# Side-chain swaps in a nanobody against an Rrf2 family protein

The target is an Rrf2 family protein from Burkholderiales, possibly just one domain of it.

Target sequence: MRLTDFTDYAFRVILYLSVHDDGLSTIQQISDAYQVSKNHLMKIVQLLGERGWVDTVRGRNGGLRLAPHARTLTVGTDCARH

Starting nanobody (numbered sequentially, like the target): QVQLQESGGGLVQAGGSLRLSCAAAGRTSSLIQMGWFRQAPGKEREFVGTMLLELGLPYYADSVKGRFIISRDNAKNTVYLQMNSLKPEDTAVYYCAAARRPSIRAEEYDYWGQGTQVTVSS

This is the structural model for those sequences.
């Protein structure tokens, strides 16, 4: 995977999670939405987790979400006053 | 409120380069991304590229990928668009825009600059 492809997909993961912020998302759901292999996404999610942007929740109802500080950046604004 | 100011537009020959700047002022702490759109005469506004500010993570439209580079000055809330290998098709007014959430859709960007003209002659 080229570096530019990696950064593009990393951005797409964050974009997906910011839109689906009412729960957890799975690698499969993101793979299906962007038609990107699960192997590539797992590497991207690992990096984003190491950087503190994505939380992984283990278990059979587990998945991915934006980390609390990343959710604060995307939610705590005038648009959220409703 | 947030104010955006672009600079660096101009006339350049095909194959040349230009660097655009966009400085953000005001209540910038709520911004999570800054990016660029462009509009050619008679066309709809087109996404060019954007950057998630905290991570420094860029994303580009396919038409400019490999030729345009977005960067930022962490100290100044300033984002740059380095445009290389310019083509006449890149001629447009370039707008800086900022959003409080990740997006590539113009309607989801909250703040806009006035635009700067880029003209690429053949």
């Amino acid at each position: 995977m080229r570096l530019t492809d990696f950064t593009d997909y990393a951005f797409r993961v964050i974009l997906y999670l910011s839109v689906h912020d009412d729960g957890l998302s799975t690698i499969q759901q993101i793979s299906d939405a962007y038609q990107v292999s699960k192997n590539h996404l797992m590497k991207i999610v690992q990096l984003l987790g190491e950087r503190g942007w994505v939380d992984t929740v283990r278990g059979r109802n587990g998945g991915l979400r934006l980390a609390p500080h990343a959710r604060t950046l995307t939610v705590g604004t005038d648009c959220a006053r409703h | 409120q947030v104010q955006l100011q672009e600079s660096g537009g101009g006339l350049v020959q095909a194959g040349g380069s230009l660097r655009l700047s966009c400085a953000a002022a005001g209540r910038t702490s709520s911004l999570i991304q800054m990016g660029w759109f462009r509009q050619a005469p008679g066309k709809e506004r087109e996404f060019v590229g954007t950057m998630l500010l905290e991570l420094g993570l860029p994303y580009y439209a396919d038409s400019v990928k490999g030729r345009f580079i977005i960067s930022r000055d962490n100290a100044k809330n300033t984002v740059y668009l380095q445009m290389n290998s310019l083509k006449p098709e890149d001629t447009a007014v370039y707008y800086c825009a900022a959003a409080r959430r990740p997006s590539i859709r113009a309607e989801e960007y909250d703040y806009w600059g006035q635009g700067t003209q880029v003209t690429v002659s053949s």

All structures and binding effects here come from computer modelling, not from measurement.

## R101L

Arg101, in the nanobody's CDR3, only grazes target Thr74. Swapping it for leucine is predicted to diminish binding. The variant has no reliable pose, and so light an original contact does little to explain why. The starting design remains the current lead.

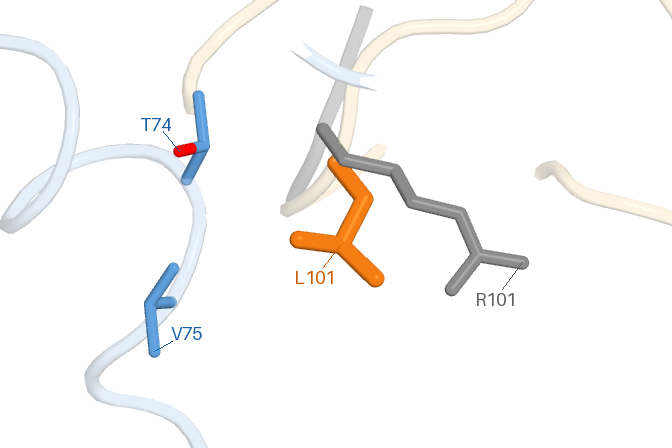
R101L laid onto the starting pose near Thr74 and Val75, with the old side chain gray, the new one orange and target residues blue. These views use one predicted model apiece and draw its polar contacts as dashes; a bond that most other predictions lack is treated as absent in the text.

## Y59T/I104P

Tyr59 in CDR2 lies against target Asp8, Phe11 and Arg12, and Ile104 in CDR3 also meets Phe11. With threonine and proline in their places, predicted affinity falls and the pose becomes uncertain. Threonine lacks the reach of a tyrosine ring, while proline restricts the backbone, so either could loosen the hold on Phe11. Neither is kept.

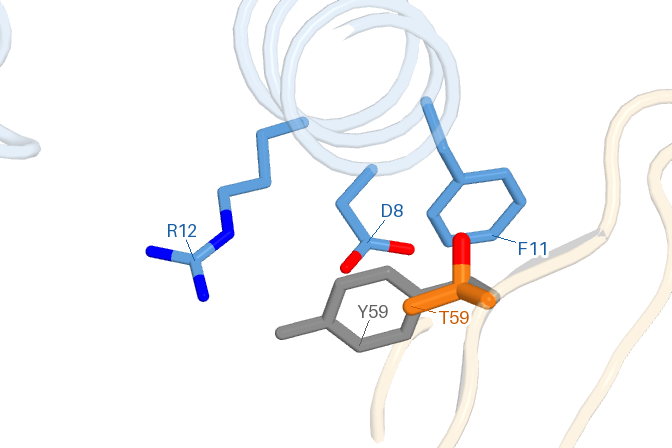
Y59T laid onto the starting pose, with target Asp8, Phe11 and Arg12.

## L55F/R100K

Leu55 in CDR2 rests on target Arg51 and Trp53, while Arg100 in CDR3 brushes target Leu73, Thr74 and Asp78. The calculation disfavors this pair, so the current lead stands. No dependable pose emerges. Lysine preserves the charge, making the bulkier phenylalanine a plausible suspect, but the swaps are not tested apart.

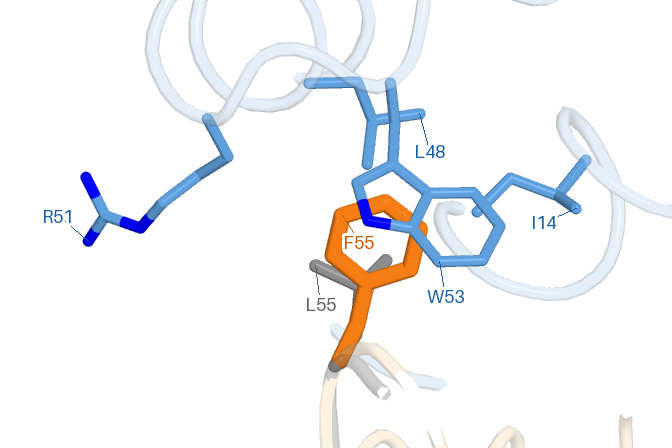
L55F laid onto the starting pose, with target Ile14, Leu48, Arg51 and Trp53.

## L52V

Leu52 in CDR2 sits against target Phe11 and Ile14. Shortening it to valine is predicted to boost binding, and this variant becomes the current lead.

Val52 keeps Phe11 and trades Ile14 for Trp53. Elsewhere, the binder's Gln33 now meets Phe11 and its Glu54 hydrogen-bonds to Trp53. A smaller side chain that is still nonpolar may let the loop settle more closely around the two aromatic rings.

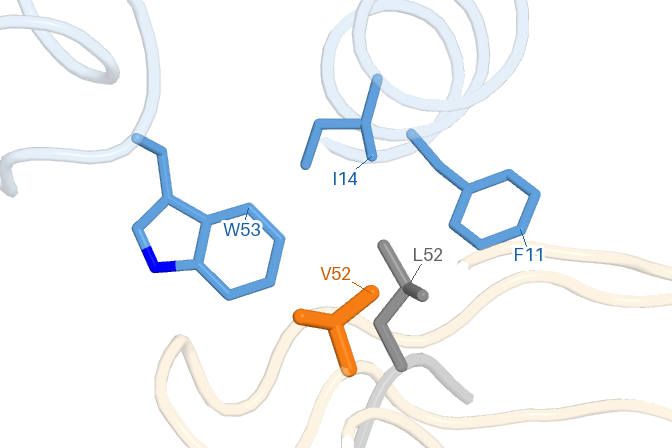
L52V with target Phe11, Ile14 and Trp53.

## V52L/L57I/Y59K/R100Q

In CDR2, Val52 contacts target Phe11 and Trp53, Leu57 covers Thr7, Ala10 and Phe11, and Tyr59 meets Asp8 and Phe11. Arg100 in CDR3 skims target Arg71 and Thr72.

The combination is predicted to bind far worse and is dropped. The model cannot place it with any certainty. Replacing the ring at 59 with a charged chain and moving the branch point at 57 could both disturb the cover over Phe11, though no single swap can be blamed.

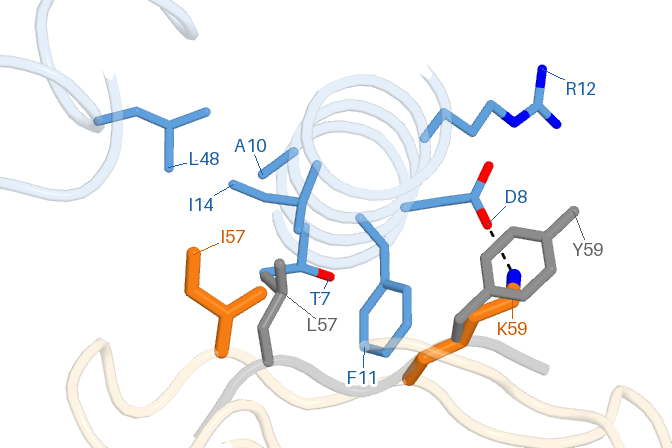
L57I and Y59K with target Thr7, Asp8, Ala10, Phe11, Arg12, Ile14 and Leu48.

## Q33N/V52L/P58T/P102V

Gln33 in CDR1 contacts target Phe11, and Val52 contacts Phe11 and Trp53. Pro58 in CDR2 grazes target Thr7, while Pro102 in CDR3 rests on Ile14 and Ser18. Predicted affinity rises sharply, and all four swaps go into the current lead.

The pose shifts. Val102 nestles against target Phe11, Trp53 and Thr74, and its backbone hydrogen-bonds to that of Leu73. Leu52 keeps both aromatic partners, Asn33 only brushes Phe11, and Thr58 lightly meets Thr7, Asp8 and Phe11. The binder's Ile32 also gains contact with Leu73, and its Glu54 with His69.

Proline has no backbone NH to donate, so replacing it at 102 is an attractive explanation, but that swap is not isolated. Leucine also returns to 52 despite valine's earlier advantage, which suggests that the preferred size there may depend on the pose.

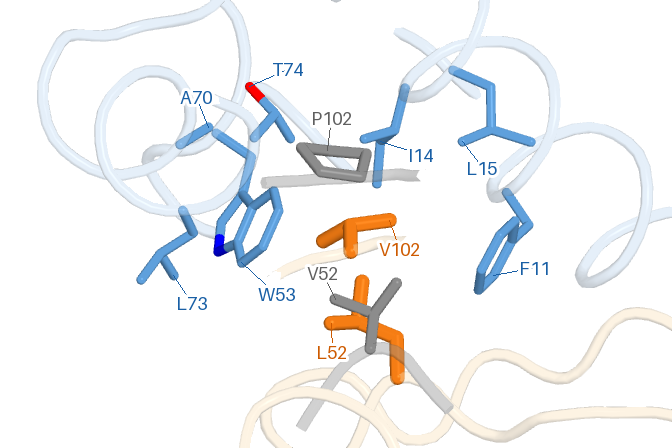
P102V and V52L with target Phe11, Ile14, Leu15, Trp53, Ala70, Leu73 and Thr74.

## L57A/R101Y

Leu57 spans Thr7, Ala10 and Phe11 on a target helix, and Arg101 lightly touches target Leu73, Val75 and Gly76. This variant is predicted to bind worse and is set aside.

Tyr101 makes firmer contact with target Leu73 and Thr77, and the binder's Thr58 gains a hydrogen bond to Thr7. Ala57, however, reaches only Phe11. Lost coverage of the helix may outweigh the gains, although the tyrosine could carry its own cost.

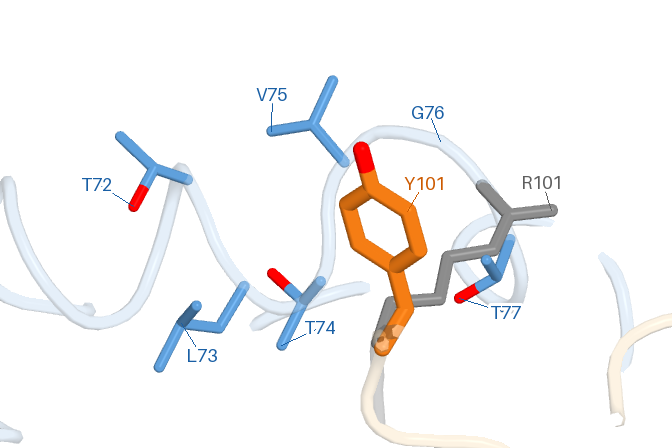
R101Y beside the target stretch from Thr72 to Thr77.

## L52T/I104V

Leu52 bridges target Phe11 and Trp53, and Ile104 leans on Phe11. These swaps are expected to hurt badly, so the current lead is unchanged.

Val104 still reaches Phe11, but Thr52 holds only Trp53, and the binder's Glu54 no longer lies against His69. That points tentatively to position 52. Threonine is about the size of valine, which served well in the earlier pose, so its hydroxyl may be the problem in this nonpolar spot.

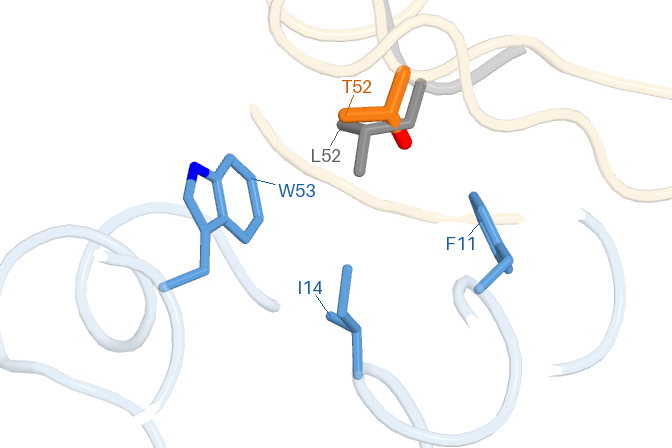
L52T with target Phe11, Ile14 and Trp53.

## L55Q/L57F

Leu55 lies on target Arg51 and Trp53, and Leu57 on Thr7, Ala10 and Phe11. Predicted affinity falls steeply, and the pair is discarded. With no trustworthy pose, the reason is a guess: glutamine puts a polar amide beside the tryptophan ring, and phenylalanine may be too large to fit against the helix.

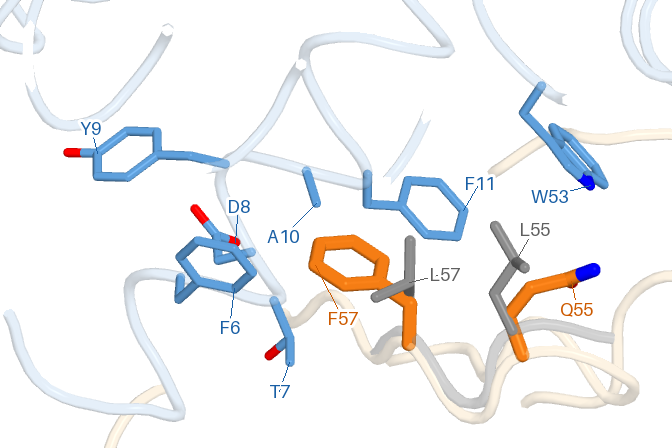
L57F and L55Q laid onto the current lead's pose, with target Phe6 through Phe11 and Trp53.

## T58V

Thr58 makes only glancing contact with target Thr7, Asp8 and Phe11. Valine leaves predicted binding about the same and is not adopted. It still skims Thr7 and Asp8, while the binder's Val102 picks up contact with Leu73. Exchanging a hydroxyl for a methyl seems to matter little at this peripheral position.

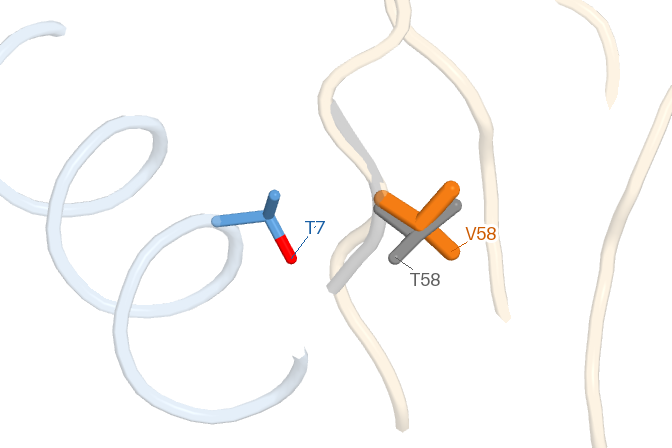
T58V beside target Thr7.

## R101L/E108L

Arg101 brushes target Leu73, Val75 and Gly76, while Glu108, also in CDR3, has no persistent contact with the target. The calculation favors the double swap, which becomes the current lead.

Leu101 sits firmly against Leu73 and Val75, and Leu108 grazes Val75 and Thr77. Nonpolar side chains probably suit this patch better than charged ones in the present pose. R101L alone was disfavored in the starting design, so its value appears to depend on the shifted pose, on Leu108, or on both.

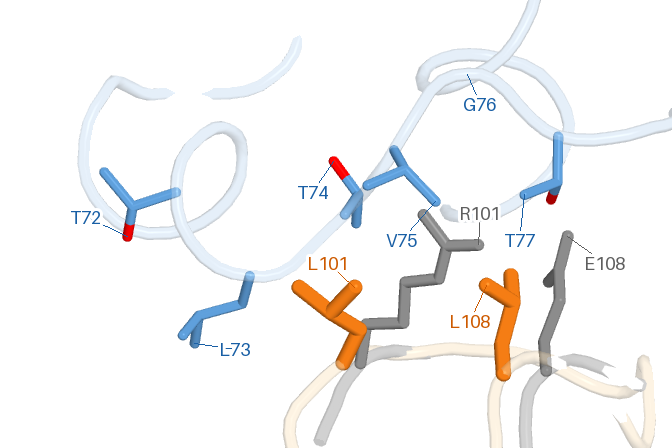
R101L and E108L beside the target stretch from Thr72 to Thr77.

## L52K/Y59F

Leu52 contacts target Phe11 and Trp53, and Tyr59 contacts Asp8, Phe11 and Arg12. The variant is predicted to bind much worse and is not kept. Its placement on the target is uncertain. Burying a lysine charge between aromatic rings is the likelier cost, but losing the tyrosine hydroxyl near charged residues could contribute.

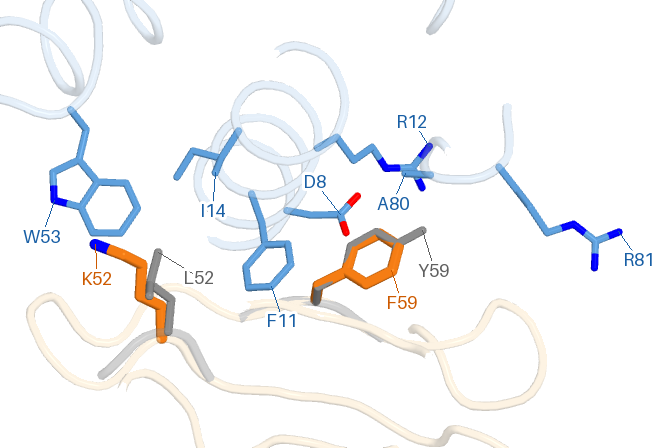
Y59F and L52K laid onto the current lead's pose, with target Asp8, Phe11, Arg12, Ile14, Trp53, Ala80 and Arg81.

## N33M/R105S

Asn33 just reaches target Phe11, and Arg105 in CDR3 just reaches target Asp78. Predicted affinity is essentially unchanged, so the current lead stays.

Met33 meets Phe11 more fully and Val102 gains Leu73, but the binder's Thr50 loses its contact with Phe11, and Ser105 has no lasting partner. The gains and losses may simply cancel.

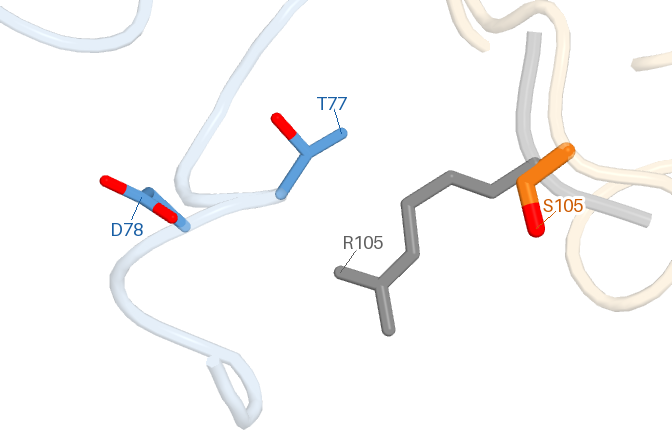
R105S near target Thr77 and Asp78.

## V102I

Val102 fits against target Phe11, Trp53 and Thr74, with a backbone hydrogen bond to Leu73. Isoleucine is predicted to diminish binding, so valine stays.

Ile102 retains all of those interactions and adds close contact with Leu73, so the contacts do not explain the drop. One possibility is that the extra carbon crowds a site that valine already fills.

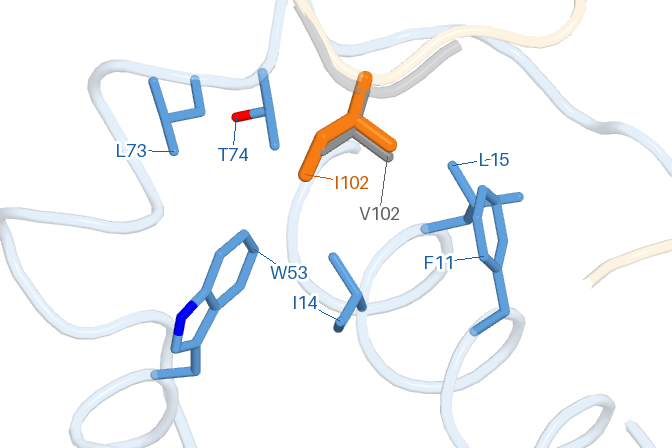
V102I with target Phe11, Ile14, Leu15, Trp53, Leu73 and Thr74.

## V102I/I104L

Val102 has the same partners as before, and Ile104 now only brushes target Phe11 and Leu15. Together the swaps are expected to hurt, and both are dropped.

Leu104 presses more closely on Phe11 and Leu15. Ile102 keeps the backbone bond and meets Phe11, Trp53 and Leu73, but loses Thr74. Since V102I is disfavored alone, it may account for this result too, with the extra contact at 104 failing to compensate.

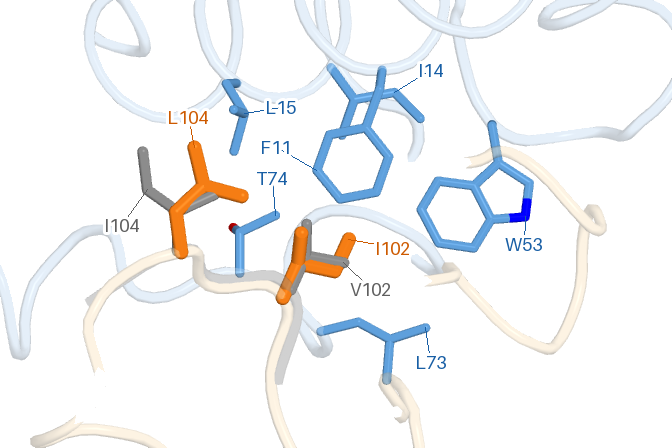
V102I and I104L with target Phe11, Ile14, Leu15, Trp53, Leu73 and Thr74.

## L101P

Leu101 lies against target Leu73 and Val75. Proline is strongly disfavored by the calculation and is not kept. It only grazes Leu73 and Thr77, giving up the leucine's close nonpolar fit. Its ring may also constrain the backbone right beside Val102.

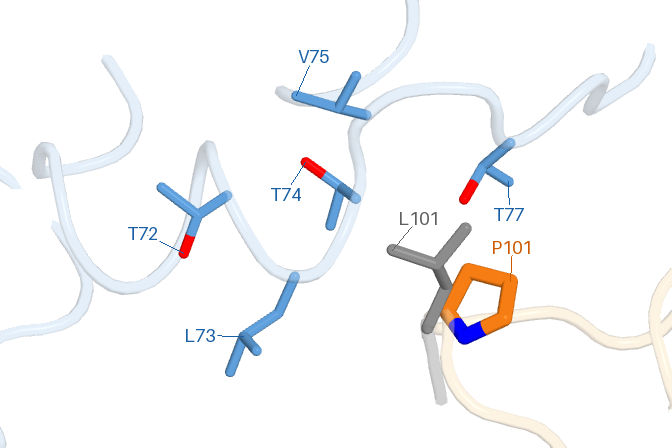
L101P with target Thr72, Leu73, Thr74, Val75 and Thr77.

## What the predictions favor against this target

The best design overall carries Q33N/P58T/R101L/P102V/E108L, with position 52 back at its original leucine. It has a confidently modelled interface and is predicted to bind far better than the start.

Final sequence: QVQLQESGGGLVQAGGSLRLSCAAAGRTSSLINMGWFRQAPGKEREFVGTMLLELGLTYYADSVKGRFIISRDNAKNTVYLQMNSLKPEDTAVYYCAAARLVSIRAELYDYWGQGTQVTVSS

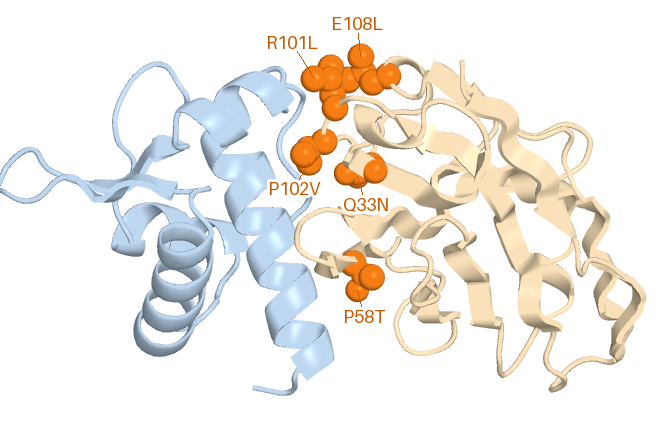
The final complex, with the target pale blue, the binder pale orange and side chains that differ from the start as orange spheres.

The predictions favor a well-fitted nonpolar cover over target Phe11 and Trp53. The binder's Leu52 and Val102 each touch both rings, with Thr50, Leu57 and Tyr59 also on Phe11 and Leu55 on Trp53. Medium aliphatic side chains look best at 52, 55 and 57, and tyrosine at 59, although the evidence for 55, 57 and 59 comes only from combined swaps.

At the target's Leu73 to Val75 stretch, the favored arrangement is valine at 102, with its backbone bond to Leu73, and leucine at 101, which arrived together with Leu108. The binder's Ile32 adds further cover on Leu73. Polar contacts complete the interface: Glu54 hydrogen-bonds to target Arg51, Trp53 and His69, and framework Lys65 forms a salt bridge with Asp8, though it also sits near the like charge of Arg12. Neither Glu54 nor Lys65 is varied here.

Positions 33, 58 and 105 appear tolerant of the swaps tried. The predictions argue against proline at 101, against enlarging Val102 to isoleucine and, less directly, against polar or charged side chains at 52. Added contact alone does not reliably raise predicted affinity, and a swap judged in one pose may fare differently in another.